Scientist: The target is the CRISPR-associated endoribonuclease Cas2 from an unclassified Margulisiibacteriota bacterium: MFVIVTFDIVQAPTRREMGRRIYRVAKVMKAFGHRVQKSVFECHLDNPQIETLKMRIMMEINIELGDNVRFYKVCNSCFEKIEVLGMEGVTEDQEVYIF

The starting binder is a nanobody: EVQLVESGGGLVQAGGSLRLSCAASGSTVSTKNVGWYRQAPGKQRVVVASIFSDGVTVYSNSVKGRFTISRDNAKNTVYLQMNSLKPEDTAVYYCWLAVSPTTSYWGQGTQVTVSS

In silico complex, binder last:
Amino acid sequence: MFVIVTFDIVQAPTRREMGRRIYRVAKVMKAFGHRVQKSVFECHLDNPQIETLKMRIMMEINIELGDNVRFYKVCNSCFEKIEVLGMEGVTEDQEVYIF
Amino acid sequence: EVQLVESGGGLVQAGGSLRLSCAASGSTVSTKNVGWYRQAPGKQRVVVASIFSDGVTVYSNSVKGRFTISRDNAKNTVYLQMNSLKPEDTAVYYCWLAVSPTTSYWGQGTQVTVSS
């Protein structure tokens, strides 16, 4: 099953702490999928793996501050129809393009 | 090829203990996501415990404080120590290993039956 995972991490209590949470969530997500935008990952997981990922993400985000993570479950044919304008991957220290 | 072989299941009375083992071949278990899942009759397979590549562990709420996941890198083996077993823990237990973000493997499963 394809799953698009997006996260929105609030600037609280400080920008530094927000950045730290963003980094940790992204580090978890790199083991489960491909980063297609700063806060967007495309994953191929089954339901048990999705539940495991949720448990791990809960350790890195702060819901009381307003952080949230969304899981969009997408059928295979619908996933193959995703269209991209611009660069398909995230521009960073080249580690993202290994496939 | 990667293979996972579970062992240590069986019949045990409530309150008892079992230790499950998952011997991996064809890939190391160190620095990778590994886990134990279970499936009760007529139910979906659900997570029991997992060790992430960074060493962090997670447990389902139903097993916290009773079960402990661990791995022995020298033996290339993942363990699940199950204490204070309840009839509700009766299920087939599966080992899982992710070798990459897109490739993972399941074991054949080992039956655990807890009688009251």

Where do they meet?

Colleague: On a largely helical face, including target A31, F32 and P48 through M59. The binder's CDR2, CDR3 and framework all contribute. Numbering is sequential along each chain, not an antibody scheme. Nothing here is measured: all structures and binding effects are model predictions.

Scientist: Binder T102, in CDR3, has no steady target contact. Does T102G loosen the hold?

Colleague: No, the predicted hold is about the same. Glycine's backbone hydrogen-bonds to target H44 and Q49, without evident benefit, so the starting design remains the current lead.

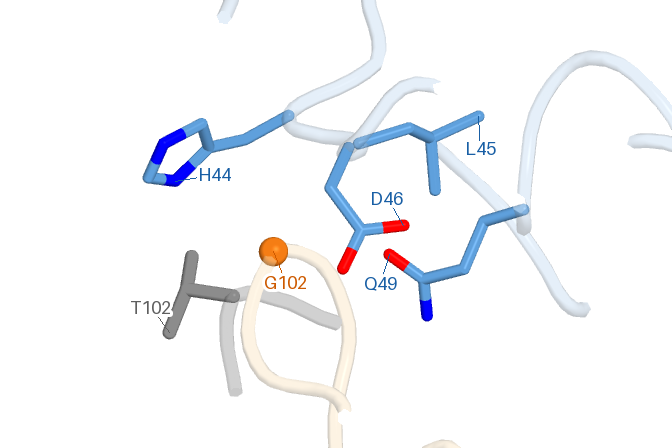
T102G near target H44 and Q49, with the old binder overlaid on the new pose; old side chains are gray, new ones orange and target residues blue. Only one of the repeated predictions is pictured each time, with dashes for its possible hydrogen bonds; some don't hold up in repeat predictions, and the text doesn't count them.

Scientist: Binder D54, in CDR2, forms a salt bridge with target R56. D54T would impair recognition. True?

Colleague: True, predicted recognition falls sharply, and no reliable pose emerges. Neutral threonine cannot supply the charge pairing, which probably anchors this loop.

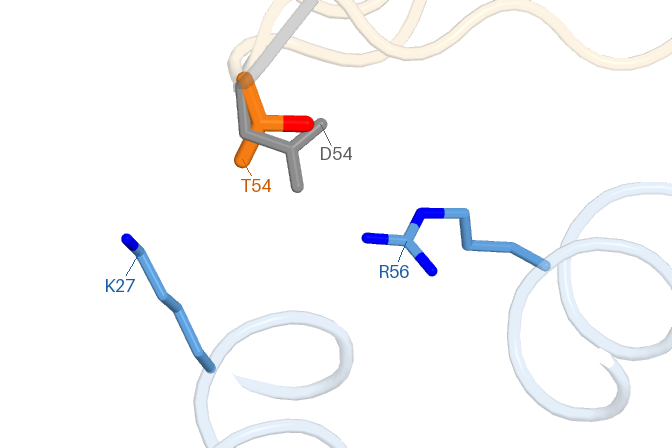
D54T overlaid on the earlier pose, with target K27 and R56.

Scientist: Next door, binder S53 grazes target A31. Is binding worse or better with S53N?

Colleague: Better, by prediction, and it becomes the current lead. Asparagine still only grazes A31, but binder P101 gains contact with target G33, so the benefit may be indirect.

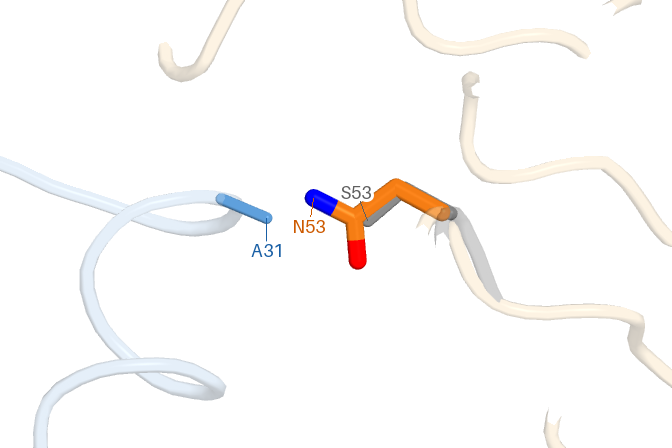
S53N beside target A31.

Scientist: Binder W96, at the base of CDR3, rests against target Q49. Does W96H weaken the grip?

Colleague: No, the predicted grip becomes much firmer. Histidine keeps the packing and hydrogen-bonds to Q49, while binder S104 loses its bond there. A smaller, polar ring seems to suit that amide. This is now the current lead.

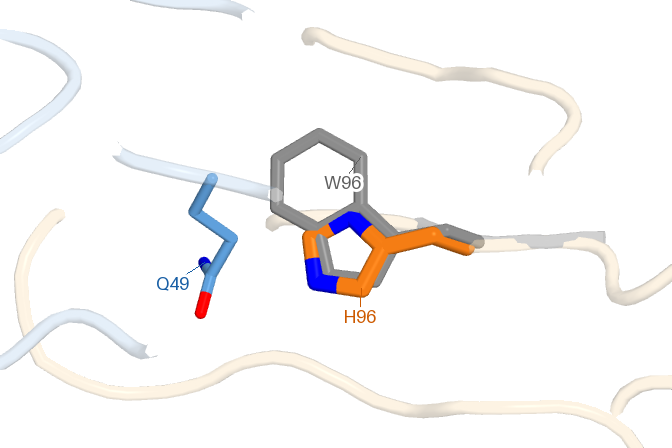
W96H beside target Q49.

Scientist: Binder F52, in CDR2, nestles against target F32, T52 and R56. Would F52Y impair recognition?

Colleague: Yes, severely in the prediction, leaving no dependable pose. The added hydroxyl may lack room or a hydrogen-bonding partner in that niche.

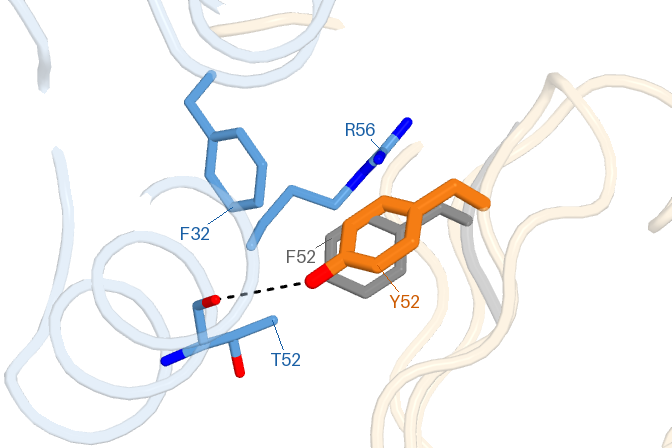
F52Y with target F32, T52 and R56.

Scientist: Back to binder D54 and its bridge to target R56. Worse or better with D54Y?

Colleague: Far worse, most likely, with no trustworthy pose. Small and large neutral replacements both fare badly, pointing to the negative charge.

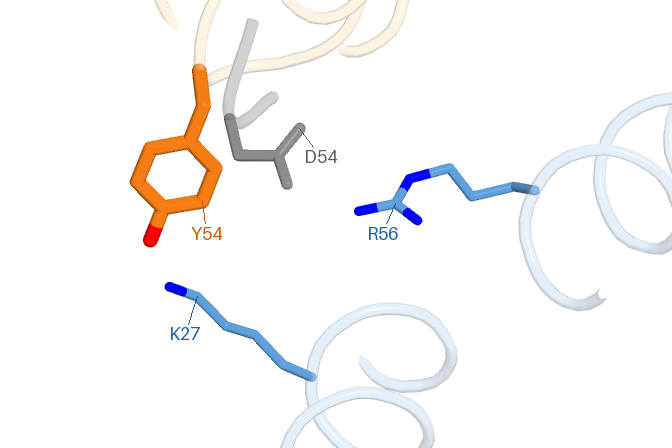
D54Y overlaid on the earlier pose, with target K27 and R56.

Scientist: Binder T31, in CDR1, lacks steady contact, while P101, in CDR3, lies against target A31 and G33. Does T31I/P101R reduce the hold?

Colleague: Yes, the predicted hold drops greatly. Isoleucine finds no lasting partner. Arginine contacts G33 and hydrogen-bonds to its backbone, but loses A31. Losing proline's rigidity could matter, though neither change is isolated.

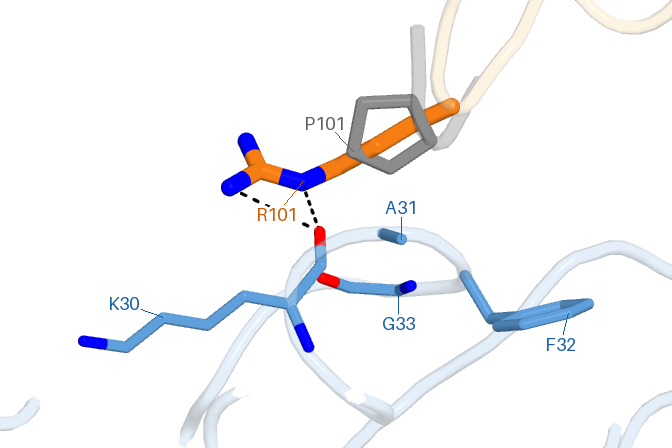
P101R with target K30, A31, F32 and G33.

Scientist: Binder Y59, in CDR2, brushes target M55, and S100, in CDR3, brushes target A31. Y59R/S100F would impair recognition. True?

Colleague: True, predicted recognition declines. Arginine still just brushes M55. Phenylalanine settles against target K30 and A31, while binder P101 loses A31 and G33. The ring may displace the loop, but either change could be responsible.

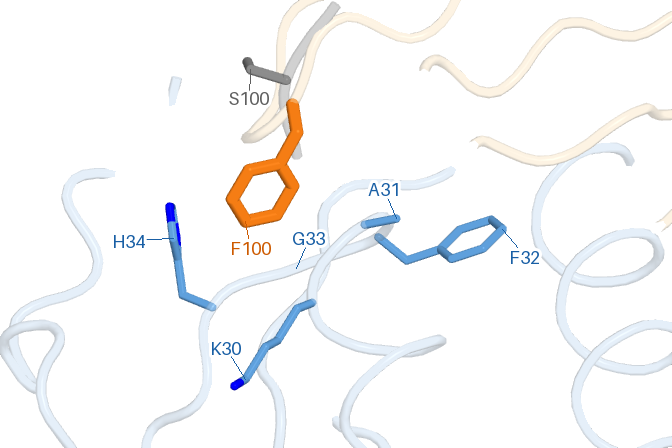
S100F with target K30 through H34.

Scientist: In CDR2, binder S50 lightly touches target T52, and F52 occupies its niche by target F32, T52 and R56. Worse or better with S50T/F52Y?

Colleague: Much worse, the model suggests, with no credible pose. F52Y does that alone, so we learn only that S50T doesn't rescue it.

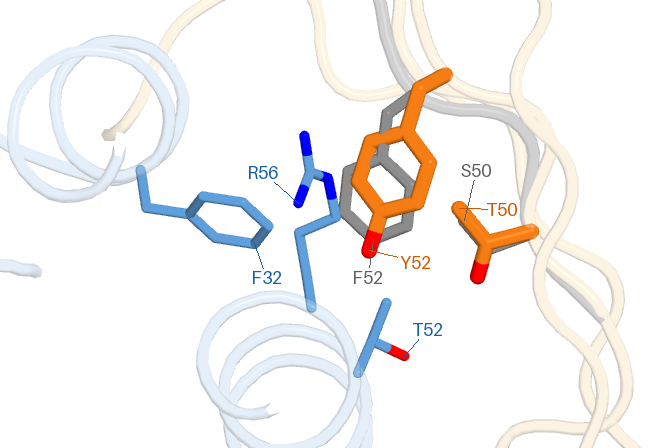
S50T/F52Y overlaid on the earlier pose, with target F32, T52 and R56.

Scientist: Binder V56, in CDR2, sits against target R56 and M59. Does V56W loosen the hold?

Colleague: Yes, the predicted hold is reduced. Tryptophan reaches the same partners, so its bulk adds no new ones and may crowd the helix.

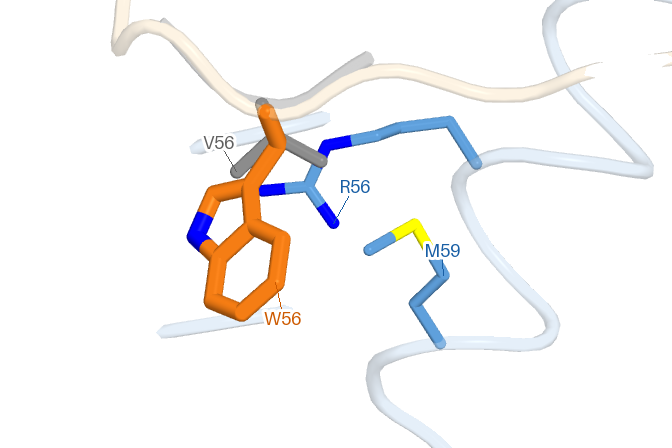
V56W with target R56 and M59.

Scientist: Binder V58, also in CDR2, leans on target M55. V58T would impair recognition. True?

Colleague: Not true; predicted recognition stays steady. Threonine has valine's branched shape and keeps the contact, so shape may matter more than polarity here. The current lead stands.

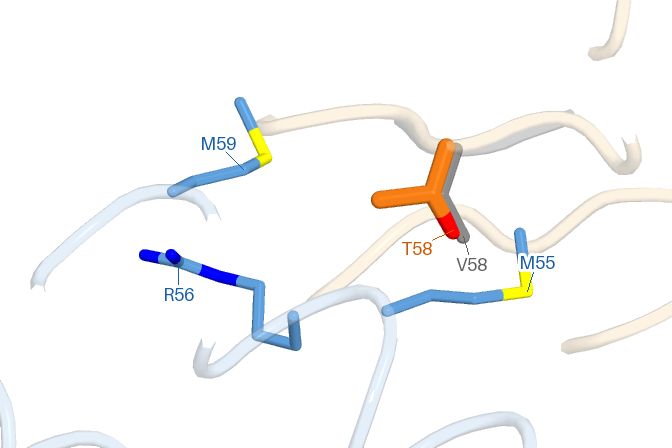
V58T with target M55, R56 and M59.

Scientist: Binder N53 skims target A31, and V56 meets target R56 and M59. Worse or better with N53L/V56T?

Colleague: Far worse, most likely. Both keep the same partners, so the contacts don't explain it, and the two changes can't be separated.

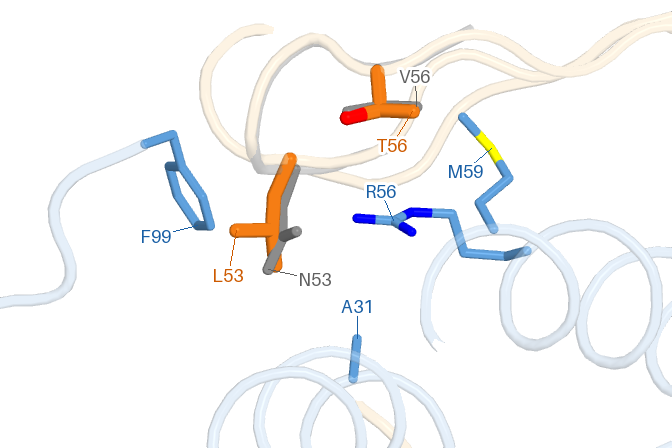
N53L/V56T with target A31, R56, M59 and F99.

Scientist: Neither binder A98 nor T102, both in CDR3, has a steady target contact. Does A98L/T102G weaken the grip?

Colleague: No, the predicted grip firms, and both changes enter the current lead. Leucine packs against target A31 and F32, glycine grazes target F32 and H44, and binder P101 gains target H34. Since T102G alone made little difference earlier, leucine covering that hydrophobic patch is the likelier cause.

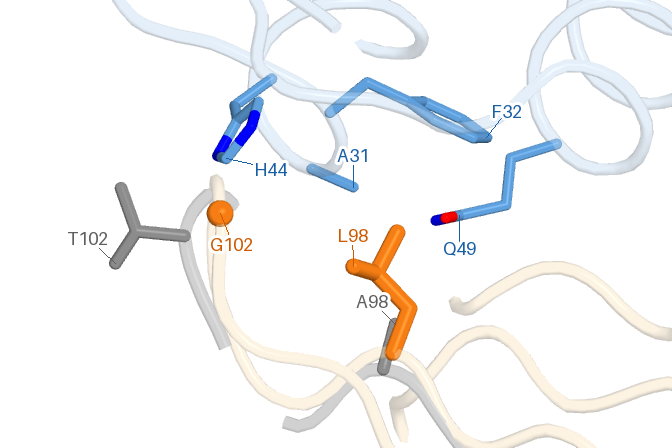
A98L/T102G with target A31, F32, H44 and Q49.

Scientist: Binder S104, in CDR3, now only brushes target Q49. Would S104G impair recognition?

Colleague: No, predicted recognition is about level. Glycine makes no steady contact, while binder Y37 gains a hydrogen bond to Q49. The serine seems dispensable, but the current lead keeps it.

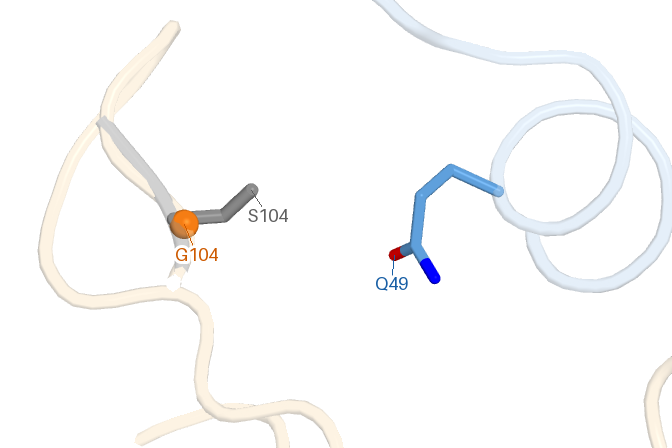
S104G near target Q49.

Scientist: Binder H96 lies against target Q49, and S104 brushes it. Worse or better with H96Y/S104N?

Colleague: Worse, by prediction. Tyrosine still lies against Q49 and asparagine still brushes it. A larger ring may fit less well, as with tryptophan, but asparagine could contribute.

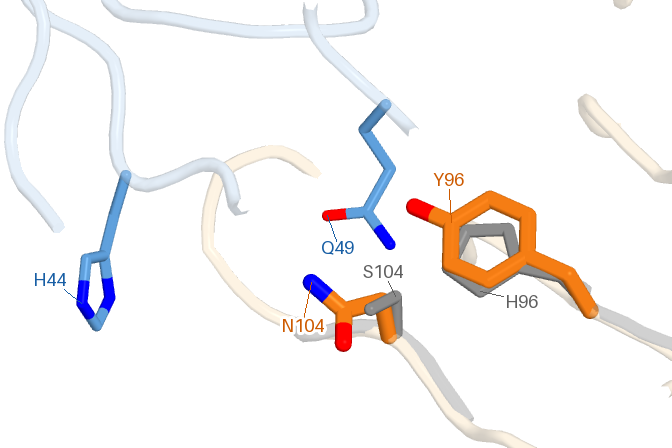
H96Y/S104N with target H44 and Q49.

Scientist: Binder L98 covers target A31 and F32. Does L98V reduce the hold?

Colleague: Yes, the predicted hold weakens. Valine only skims target A31, F32 and Q49, and binder P101 loses A31 and F32. Like alanine, it seems too short for this patch.

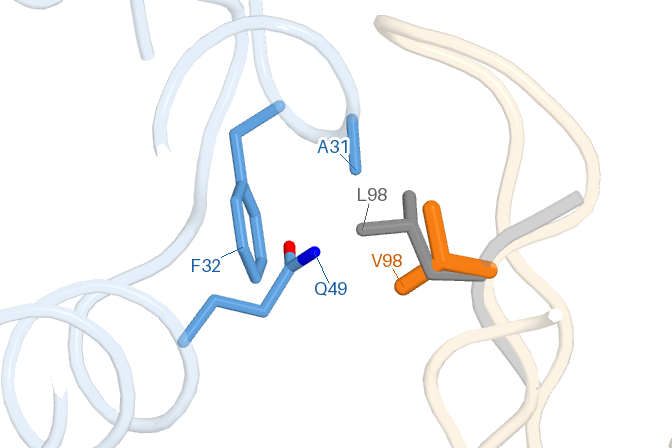
L98V with target A31, F32 and Q49.

Scientist: Binder V99, in CDR3, has no lasting target contact. V99L would impair recognition. True?

Colleague: Not true; predicted recognition holds steady. Leucine finds no partner either, which probably explains the indifference. The current lead is unchanged.

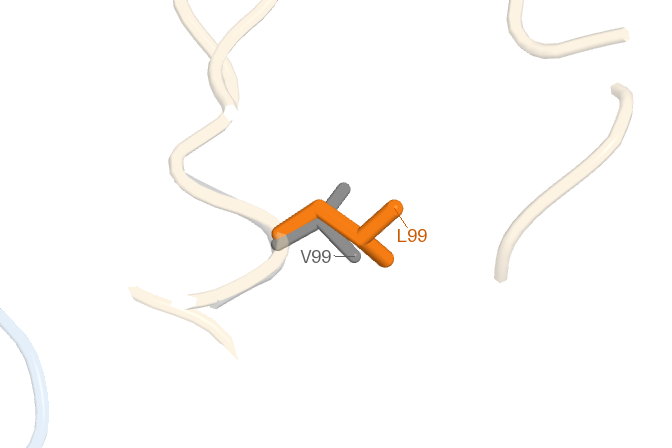
V99L, with no target residue close enough to draw.

Scientist: Binder H96 rests on target Q49, and P101 spans target A31 through H34. Worse or better with H96Y/P101W?

Colleague: Much worse, most likely. Tyrosine packs against Q49 and hydrogen-bonds to it. Tryptophan reaches target F2, G33, H34, C43 and H44 and bonds to the backbone of E42, but abandons A31 and F32. That trade may be costly, though neither change is isolated.

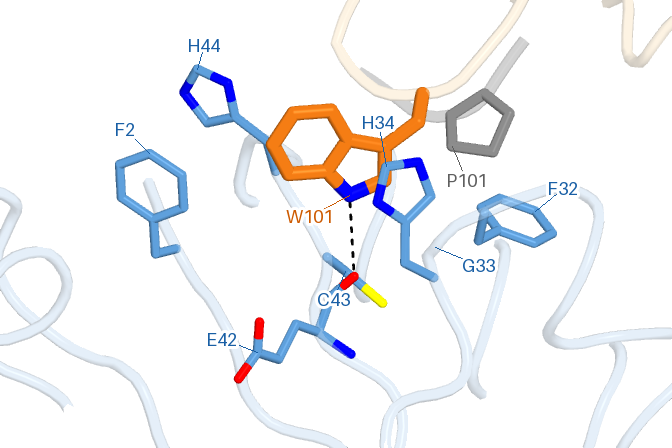
P101W with target F2, F32, G33, H34, E42, C43 and H44.

Scientist: Which design comes out best?

Colleague: The one carrying S53N/W96H/A98L/T102G, predicted to bind far better than the start, with a confidently modelled interface: EVQLVESGGGLVQAGGSLRLSCAASGSTVSTKNVGWYRQAPGKQRVVVASIFNDGVTVYSNSVKGRFTISRDNAKNTVYLQMNSLKPEDTAVYYCHLLVSPGTSYWGQGTQVTVSS

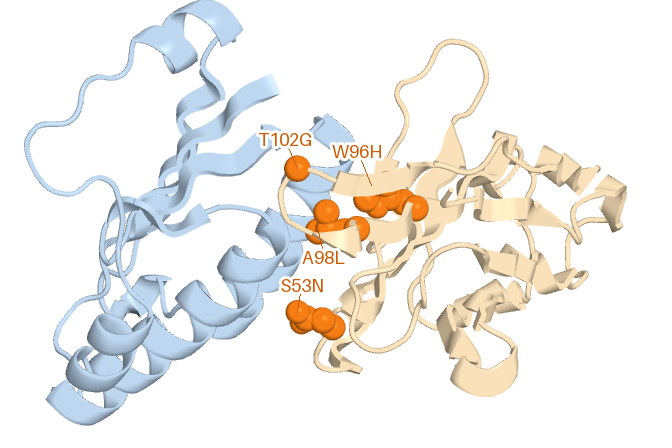
The final complex, with the target pale blue, the binder pale orange and the changed side chains as orange spheres.

Scientist: So what does this target want from a binder?

Colleague: In CDR2, the predictions favor a negative charge at 54 facing target R56, and phenylalanine at 52 against target F32, T52 and R56. They favor compact side chains at 56 and 58, by target M59 and M55 respectively, and asparagine at 53 for less obvious reasons.

In CDR3, they favor histidine at 96 against target Q49, and leucine at 98 to cover target A31 and F32. Proline at 101 is worth keeping, though its replacements always came with another change. In the framework, binder Y37 and R45 flank target P48, with hydrogen bonds from Y37 to target T52 and from W106 to target D46.

Binder positions 99, 102 and 104 tolerate the conservative or smaller replacements tried alone. Avoid neutralizing 54, adding a hydroxyl at 52, putting a bulky ring at 56 or shortening 98. Be wary, too, of large residues at 100 or 101, whose new contacts come with a loss of packing around target A31.